# Designing an antibody against an FeS cluster biogenesis protein

The surface covered by this binder spans a helix, several strands rich in nonpolar side chains, and nearby loops, one glycine-rich and another carrying a histidine and a methionine. It belongs to an FeS cluster biogenesis domain-containing protein from Desulfovibrionales.

Target sequence: MISLTEEARKELEAYFEGKEKTPIRVYLAPGGCSGPRLALALDEPGEDDETSEDNGLTLCINKELAEKVGAVTVGMTHMGFVVESEIPLPSGGNGGGCSSCCGGCGSSGGCH

Starting antibody Fv: VH: QVQLVQSGAEVKKPGASVKVSCKASGYTFTSSYMNWVRQAPRQGLEWMGMIKPYKGTTRYAQKFKDRVTMTRDTSTSTVYMELSSLRSEDTAVYYCARIPFLAVGIGFDYWGQGTLVTVSS VL: DIVMTQTPLSLSVTPGQPASISCRSSESLLQSNGYSDLYWYLHKPGQPPQLLIYLASNRYSGVPDRFSGSGSGTDFTLKISRVEAEDVGVYYCMQSKGEPPTFGGGTKVEIK

All structures and binding outcomes here were predicted, not measured. Antibody residues carry H: for the heavy chain or L: for the light, and target residues have no prefix. Numbering is sequential along each chain. In each round, a script made changes to the best design so far, called the reference.

## Round 1

The changes were H:Ile99 to Thr, in CDR-H3 against Met79, and L:Tyr54 to Trp, a framework position grazing Arg37. The result was expected to be a weaker binder and was dropped. The tryptophan rested against Arg37, but the threonine hardly reached Met79. Lost nonpolar cover for the methionine may have outweighed the gain.

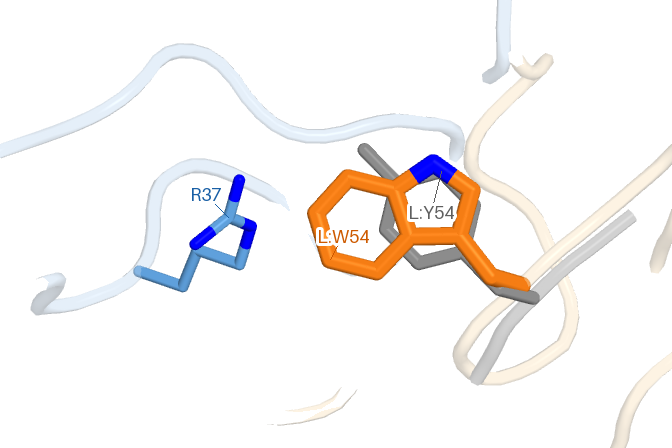
L:Tyr54 to Trp beside Arg37, with the old side chain gray, the new one orange and target residues blue. Only one of the repeated predictions is pictured each time, with dashes for its possible hydrogen bonds; the text goes by what most predictions agree on, which may be fewer bonds.

## Round 2

L:Arg59 to Pro altered a CDR-L2 residue without lasting target contact, while L:Ser96 to Asp altered a CDR-L3 residue that touched Met79 and hydrogen-bonded through its backbone to His78. A much weaker binder was predicted, so the reference stayed. The aspartate still met both residues, but the antibody shifted. Either the new charge or proline's backbone constraint could have been responsible.

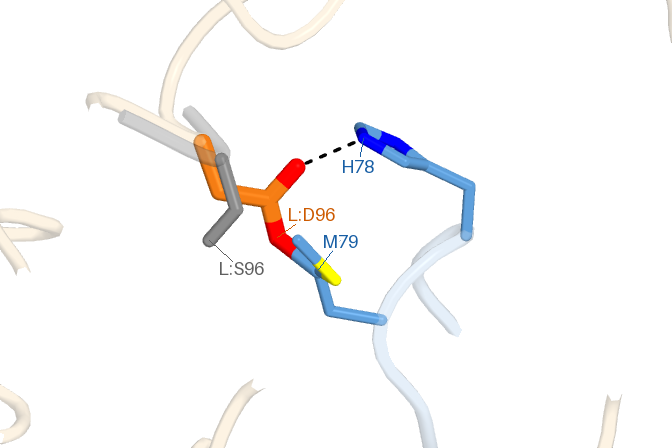
L:Ser96 to Asp, with His78 and Met79.

## Round 3

H:Leu102 to Phe replaced a CDR-H3 side chain lying against Leu40, Ala41, Leu42 and Phe81. This design was expected to be a stronger binder and became the reference. The ring kept Leu42 and traded the other partners for Tyr15 and Ile24. A larger aromatic group probably filled this hydrophobic space between helix and strands better.

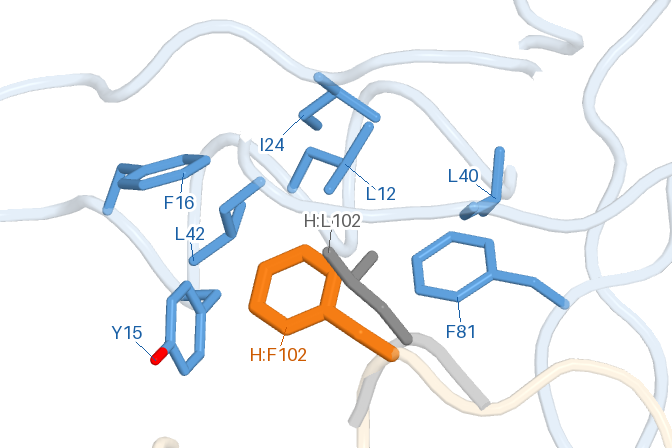
H:Leu102 to Phe among Tyr15, Ile24, Leu40, Leu42 and Phe81.

## Round 4

H:Ser31 to Ala in CDR-H1 came with L:Tyr35 to Leu in CDR-L1. The serine had hydrogen-bonded to Tyr15; the tyrosine had touched Ser34 and Arg37 and bonded to the backbone from Gly35 to Arg37. The prediction was a stronger binder, and both changes were kept.

Alanine lay against Tyr15 and leucine against Arg37, without those hydrogen bonds. The contacts did not explain the gain.

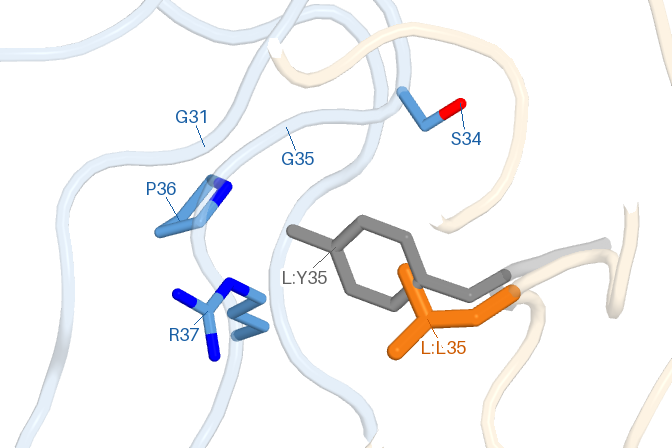
L:Tyr35 to Leu near Ser34, Gly35, Pro36 and Arg37.

## Round 5

H:Tyr54 to His changed a CDR-H2 residue that bonded to Glu11 and leaned on Ala14 and Tyr15. L:Ser96 to Arg revisited the position beside His78 and Met79. Expected to be a weaker binder, the design was set aside.

Both positions kept their partners, and arginine added a bond to the Met79 backbone, but H:Lys55 lost its salt bridge to Glu11. Together with round 2, this hinted that L:96 suits a small, neutral residue, though neither round isolated it.

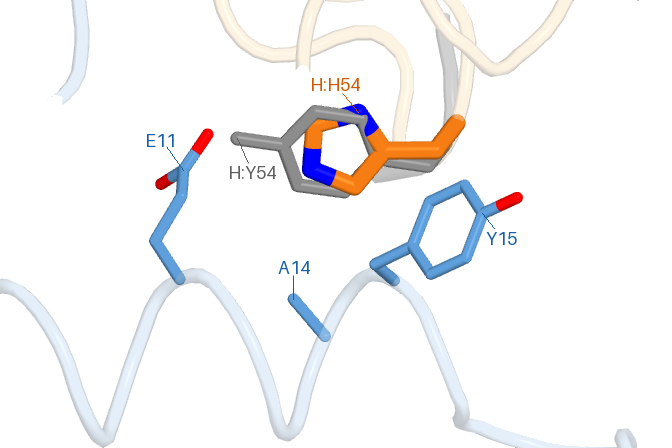
H:Tyr54 to His, with Glu11, Ala14 and Tyr15.

## Round 6

H:Val104 to Ser affected CDR-H3 contacts with Ala39, Leu40, Phe81 and Val83, and L:Pro101 to Ala affected a CDR-L3 contact with Met79. The pair gave a weaker predicted binder and was discarded. Serine kept Ala39 and bonded to the Leu38 backbone, alanine lost hold of Met79, and the antibody moved. New hydrogen bonds apparently could not repay the lost nonpolar packing.

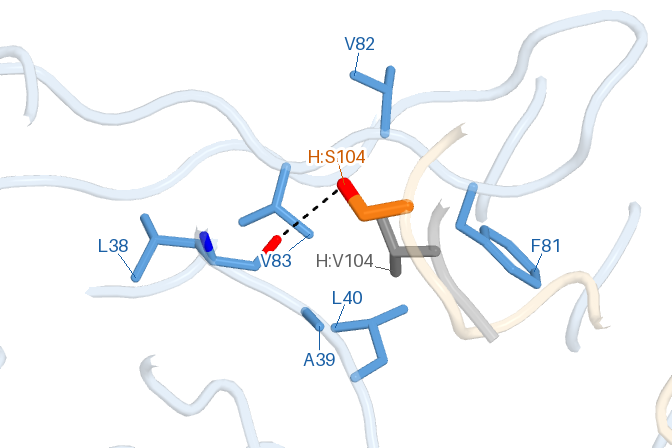
H:Val104 to Ser beside Leu38, Ala39, Leu40, Phe81 and Val83.

## Round 7

The single change H:Thr30 to Trp replaced a CDR-H1 residue hydrogen-bonded to Lys19. The variant was expected to be a far weaker binder, leaving the reference in place. Tryptophan lay against Tyr15 and Lys19 without that bond, suggesting that a small polar partner suits this lysine better than a bulky ring.

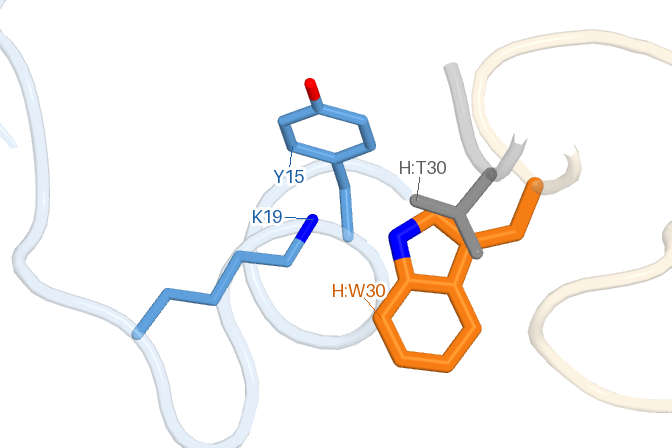
H:Thr30 to Trp, with Tyr15 and Lys19.

## Round 8

H:Ile99 to Phe, at the Met79 contact, accompanied L:Ser57 to Tyr in CDR-L2. The serine had nestled against Gly32 and Cys33, hydrogen-bonding to Cys33 and Ser34. Modelling pointed to a much weaker binder, and neither change was kept. Phenylalanine still touched Met79, while tyrosine merely rested on Ser34. Losing the serine's close polar fit was a plausible cause, as was crowding at H:99.

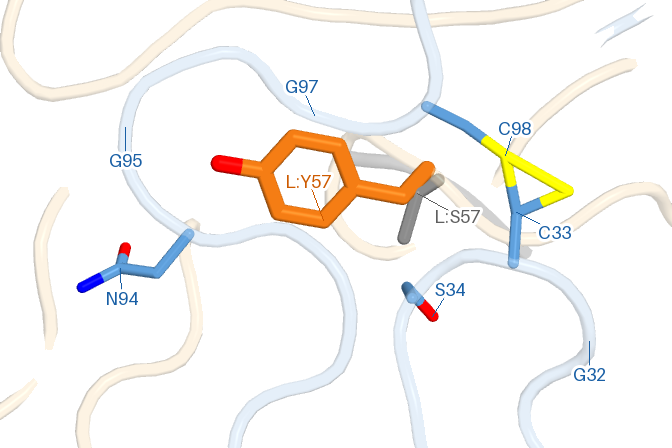
L:Ser57 to Tyr near Gly32, Cys33 and Ser34.

## Round 9

H:Ile99 to Met and L:Glu99 to Met changed CDR3 residues touching Met79 and His78, respectively. The reference stood, since this was expected to be a much weaker binder. Each methionine kept its predecessor's partner, so the direct contacts explained little. Elsewhere, H:Tyr33 left Met79 and the H:Lys55 salt bridge broke, perhaps reflecting a poorer overall fit.

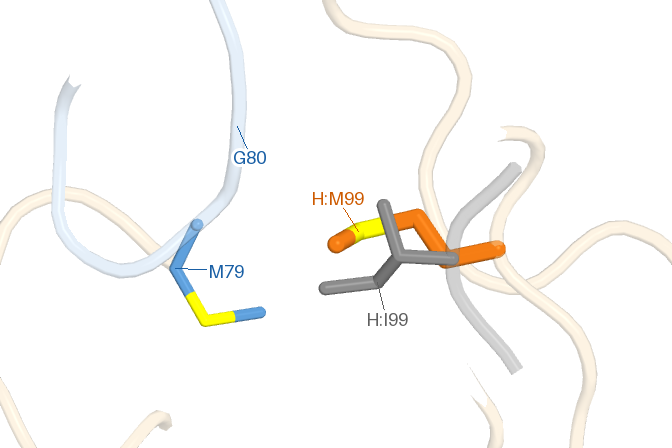
H:Ile99 to Met beside Met79 and Gly80.

## Round 10

H:Phe102 to Leu replaced the ring touching Tyr15, Ile24 and Leu42, while L:Asn58 to Thr replaced a CDR-L2 residue bonded to the Gly32 backbone. A weaker binder was predicted, and the pair was dropped. Leucine resumed its earlier contacts; threonine kept the bond and also touched Gly31. Given round 3, the missing ring was the likelier cause.

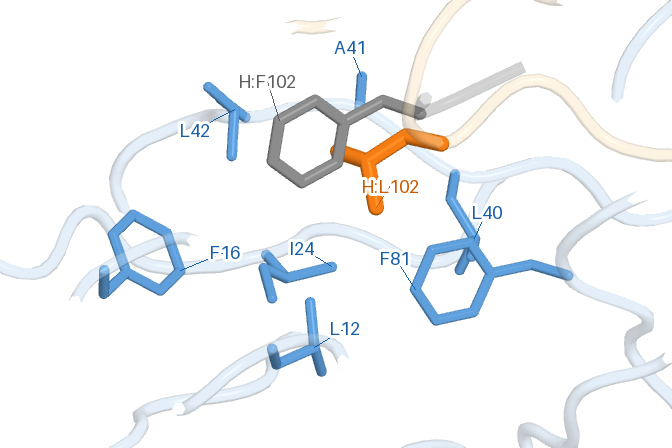
H:Phe102 to Leu among Ile24, Leu40, Ala41, Leu42 and Phe81.

## Round 11

L:Asn58 to Thr, at the Gly32 hydrogen bond, was now paired with H:Ala103 to Gly, where CDR-H3 brushed Phe81. The combination was expected to be a stronger binder and took over as the reference.

Threonine sat against Gly31, this time without the bond, and glycine still only skimmed Phe81. A snugger fit to the glycine-rich loop or extra backbone freedom in CDR-H3 might have helped, but their effects could not be separated.

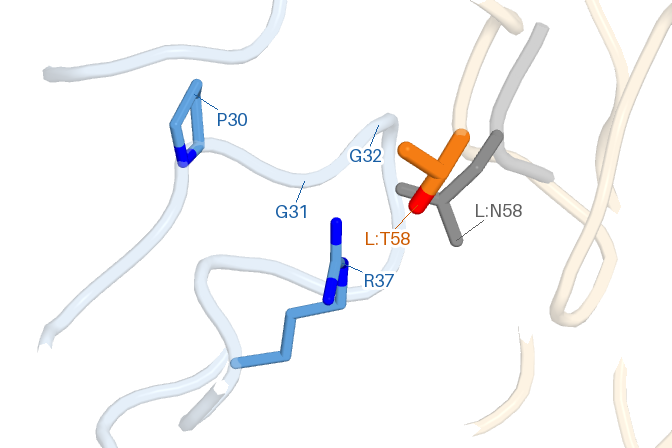
L:Asn58 to Thr, with Pro30, Gly31, Gly32 and Arg37.

## Round 12

H:Phe102 to Leu again replaced the partner of Tyr15, Ile24 and Leu42, alongside L:Lys97 to Gly, where CDR-L3 grazed His78. This yielded a far weaker predicted binder, which was discarded. Leucine returned to its former patch, glycine scarcely met His78, and the antibody shifted. Removing the ring probably hurt again, and glycine may also have loosened CDR-L3.

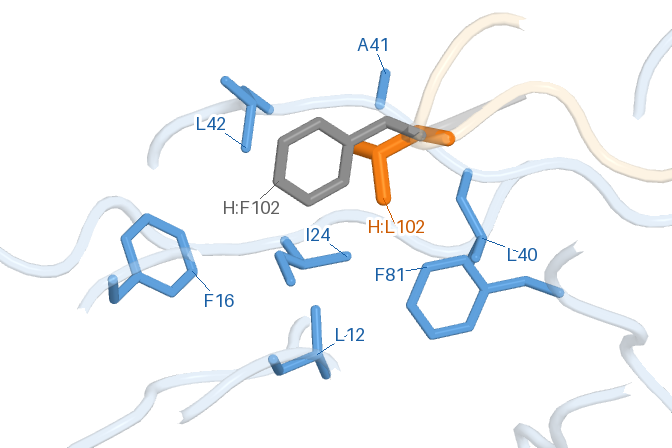
H:Phe102 to Leu, with Leu12, Ile24, Leu40, Leu42 and Phe81.

## Round 13

H:Phe101 to Val changed a CDR-H3 residue seated against Leu12, Tyr15 and Phe81. The valine design was expected to be a weaker binder, so phenylalanine stayed. Of those partners, valine retained only Phe81, and neighboring H:Phe102 exchanged Ile24 for Leu12. The short side chain seemed unable to bridge from strand to helix.

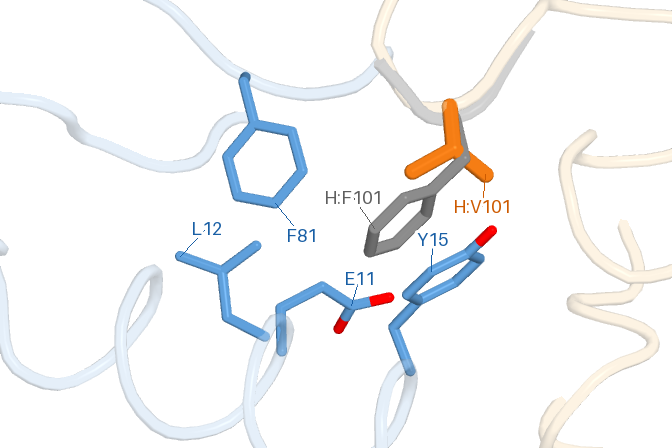
H:Phe101 to Val near Glu11, Leu12, Tyr15 and Phe81.

## Round 14

H:Phe108 to Ala changed a CDR-H3 neighbor of Met79, and L:Gly98 to Gln changed a CDR-L3 residue whose backbone bonded to His78. With a weaker binder predicted, neither was adopted. Alanine made no lasting target contact, glutamine only brushed His78, and the binding position moved. Either loss could have loosened the modelled grip on this loop.

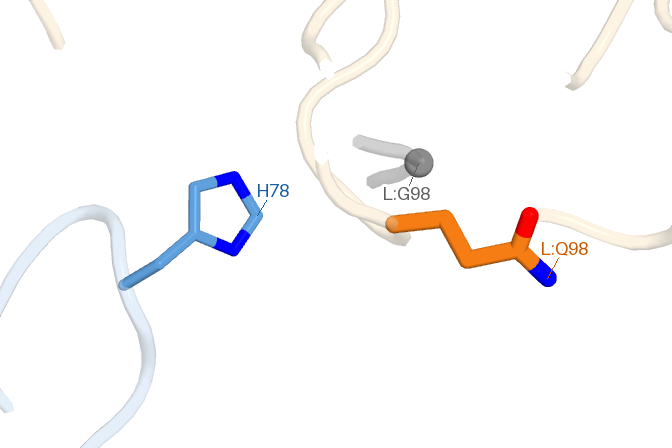
L:Gly98 to Gln beside His78.

## Round 15

L:Lys97 to Arg swapped a residue in only marginal contact with His78. The design was expected to be about as strong a binder as the reference, which was retained. Arginine was just as peripheral, so exchanging one long, positive side chain for another probably altered little.

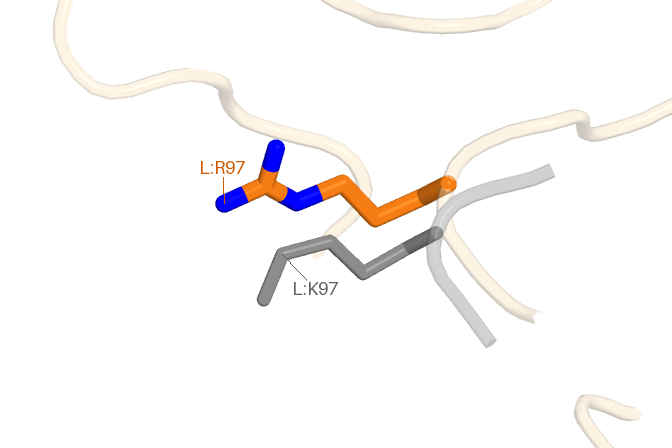
L:Lys97 to Arg, with no target residue near enough to draw.

## The resulting design

The best design came from round 11 and was expected to be a much stronger binder than the start, with a confidently predicted interface. It carried H:Ser31 to Ala, H:Leu102 to Phe, H:Ala103 to Gly, L:Tyr35 to Leu and L:Asn58 to Thr.

Final sequence: VH: QVQLVQSGAEVKKPGASVKVSCKASGYTFTASYMNWVRQAPRQGLEWMGMIKPYKGTTRYAQKFKDRVTMTRDTSTSTVYMELSSLRSEDTAVYYCARIPFFGVGIGFDYWGQGTLVTVSS VL: DIVMTQTPLSLSVTPGQPASISCRSSESLLQSNGLSDLYWYLHKPGQPPQLLIYLASTRYSGVPDRFSGSGSGTDFTLKISRVEAEDVGVYYCMQSKGEPPTFGGGTKVEIK

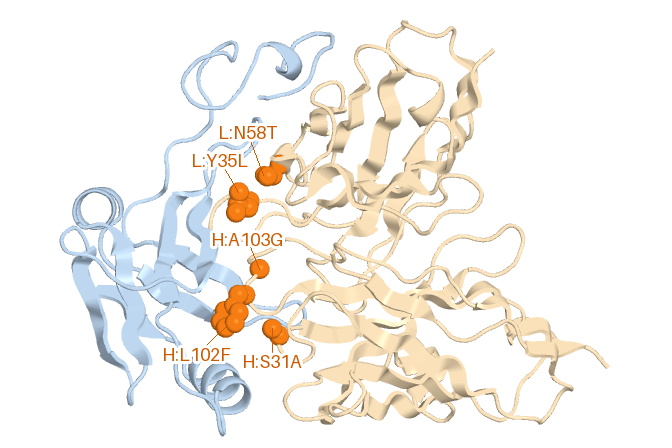
The whole final complex, with the target pale blue, the binder pale orange and side chains that differ from the start as orange spheres.

## What this target wants from a binder

The predictions favored a hydrophobic CDR-H3 spanning helix and strands. The clearest evidence, from single changes, supported phenylalanine at H:101 against Leu12, Tyr15 and Phe81, phenylalanine at H:102 against Tyr15, Ile24 and Leu42, and a small hydrogen-bonding residue at H:30 beside Lys19.

Paired changes gave less certain support for keeping H:Val104 on the strands and surrounding Met79 with nonpolar H:Ile99, H:Phe108 and L:Pro101. They also favored small residues against the target's loops: L:Ser57 at Gly32 through Ser34, and L:Ser96 and L:Gly98 at His78. On the helix, the best model met Glu11 with H:Lys52, H:Tyr54 and H:Lys55.

The predictions argued against shrinking the central rings, making nonpolar contacts polar, or adding bulk or charge at those small hydrogen-bonding positions. Extra hydrogen bonds alone were a poor guide to predicted binding strength.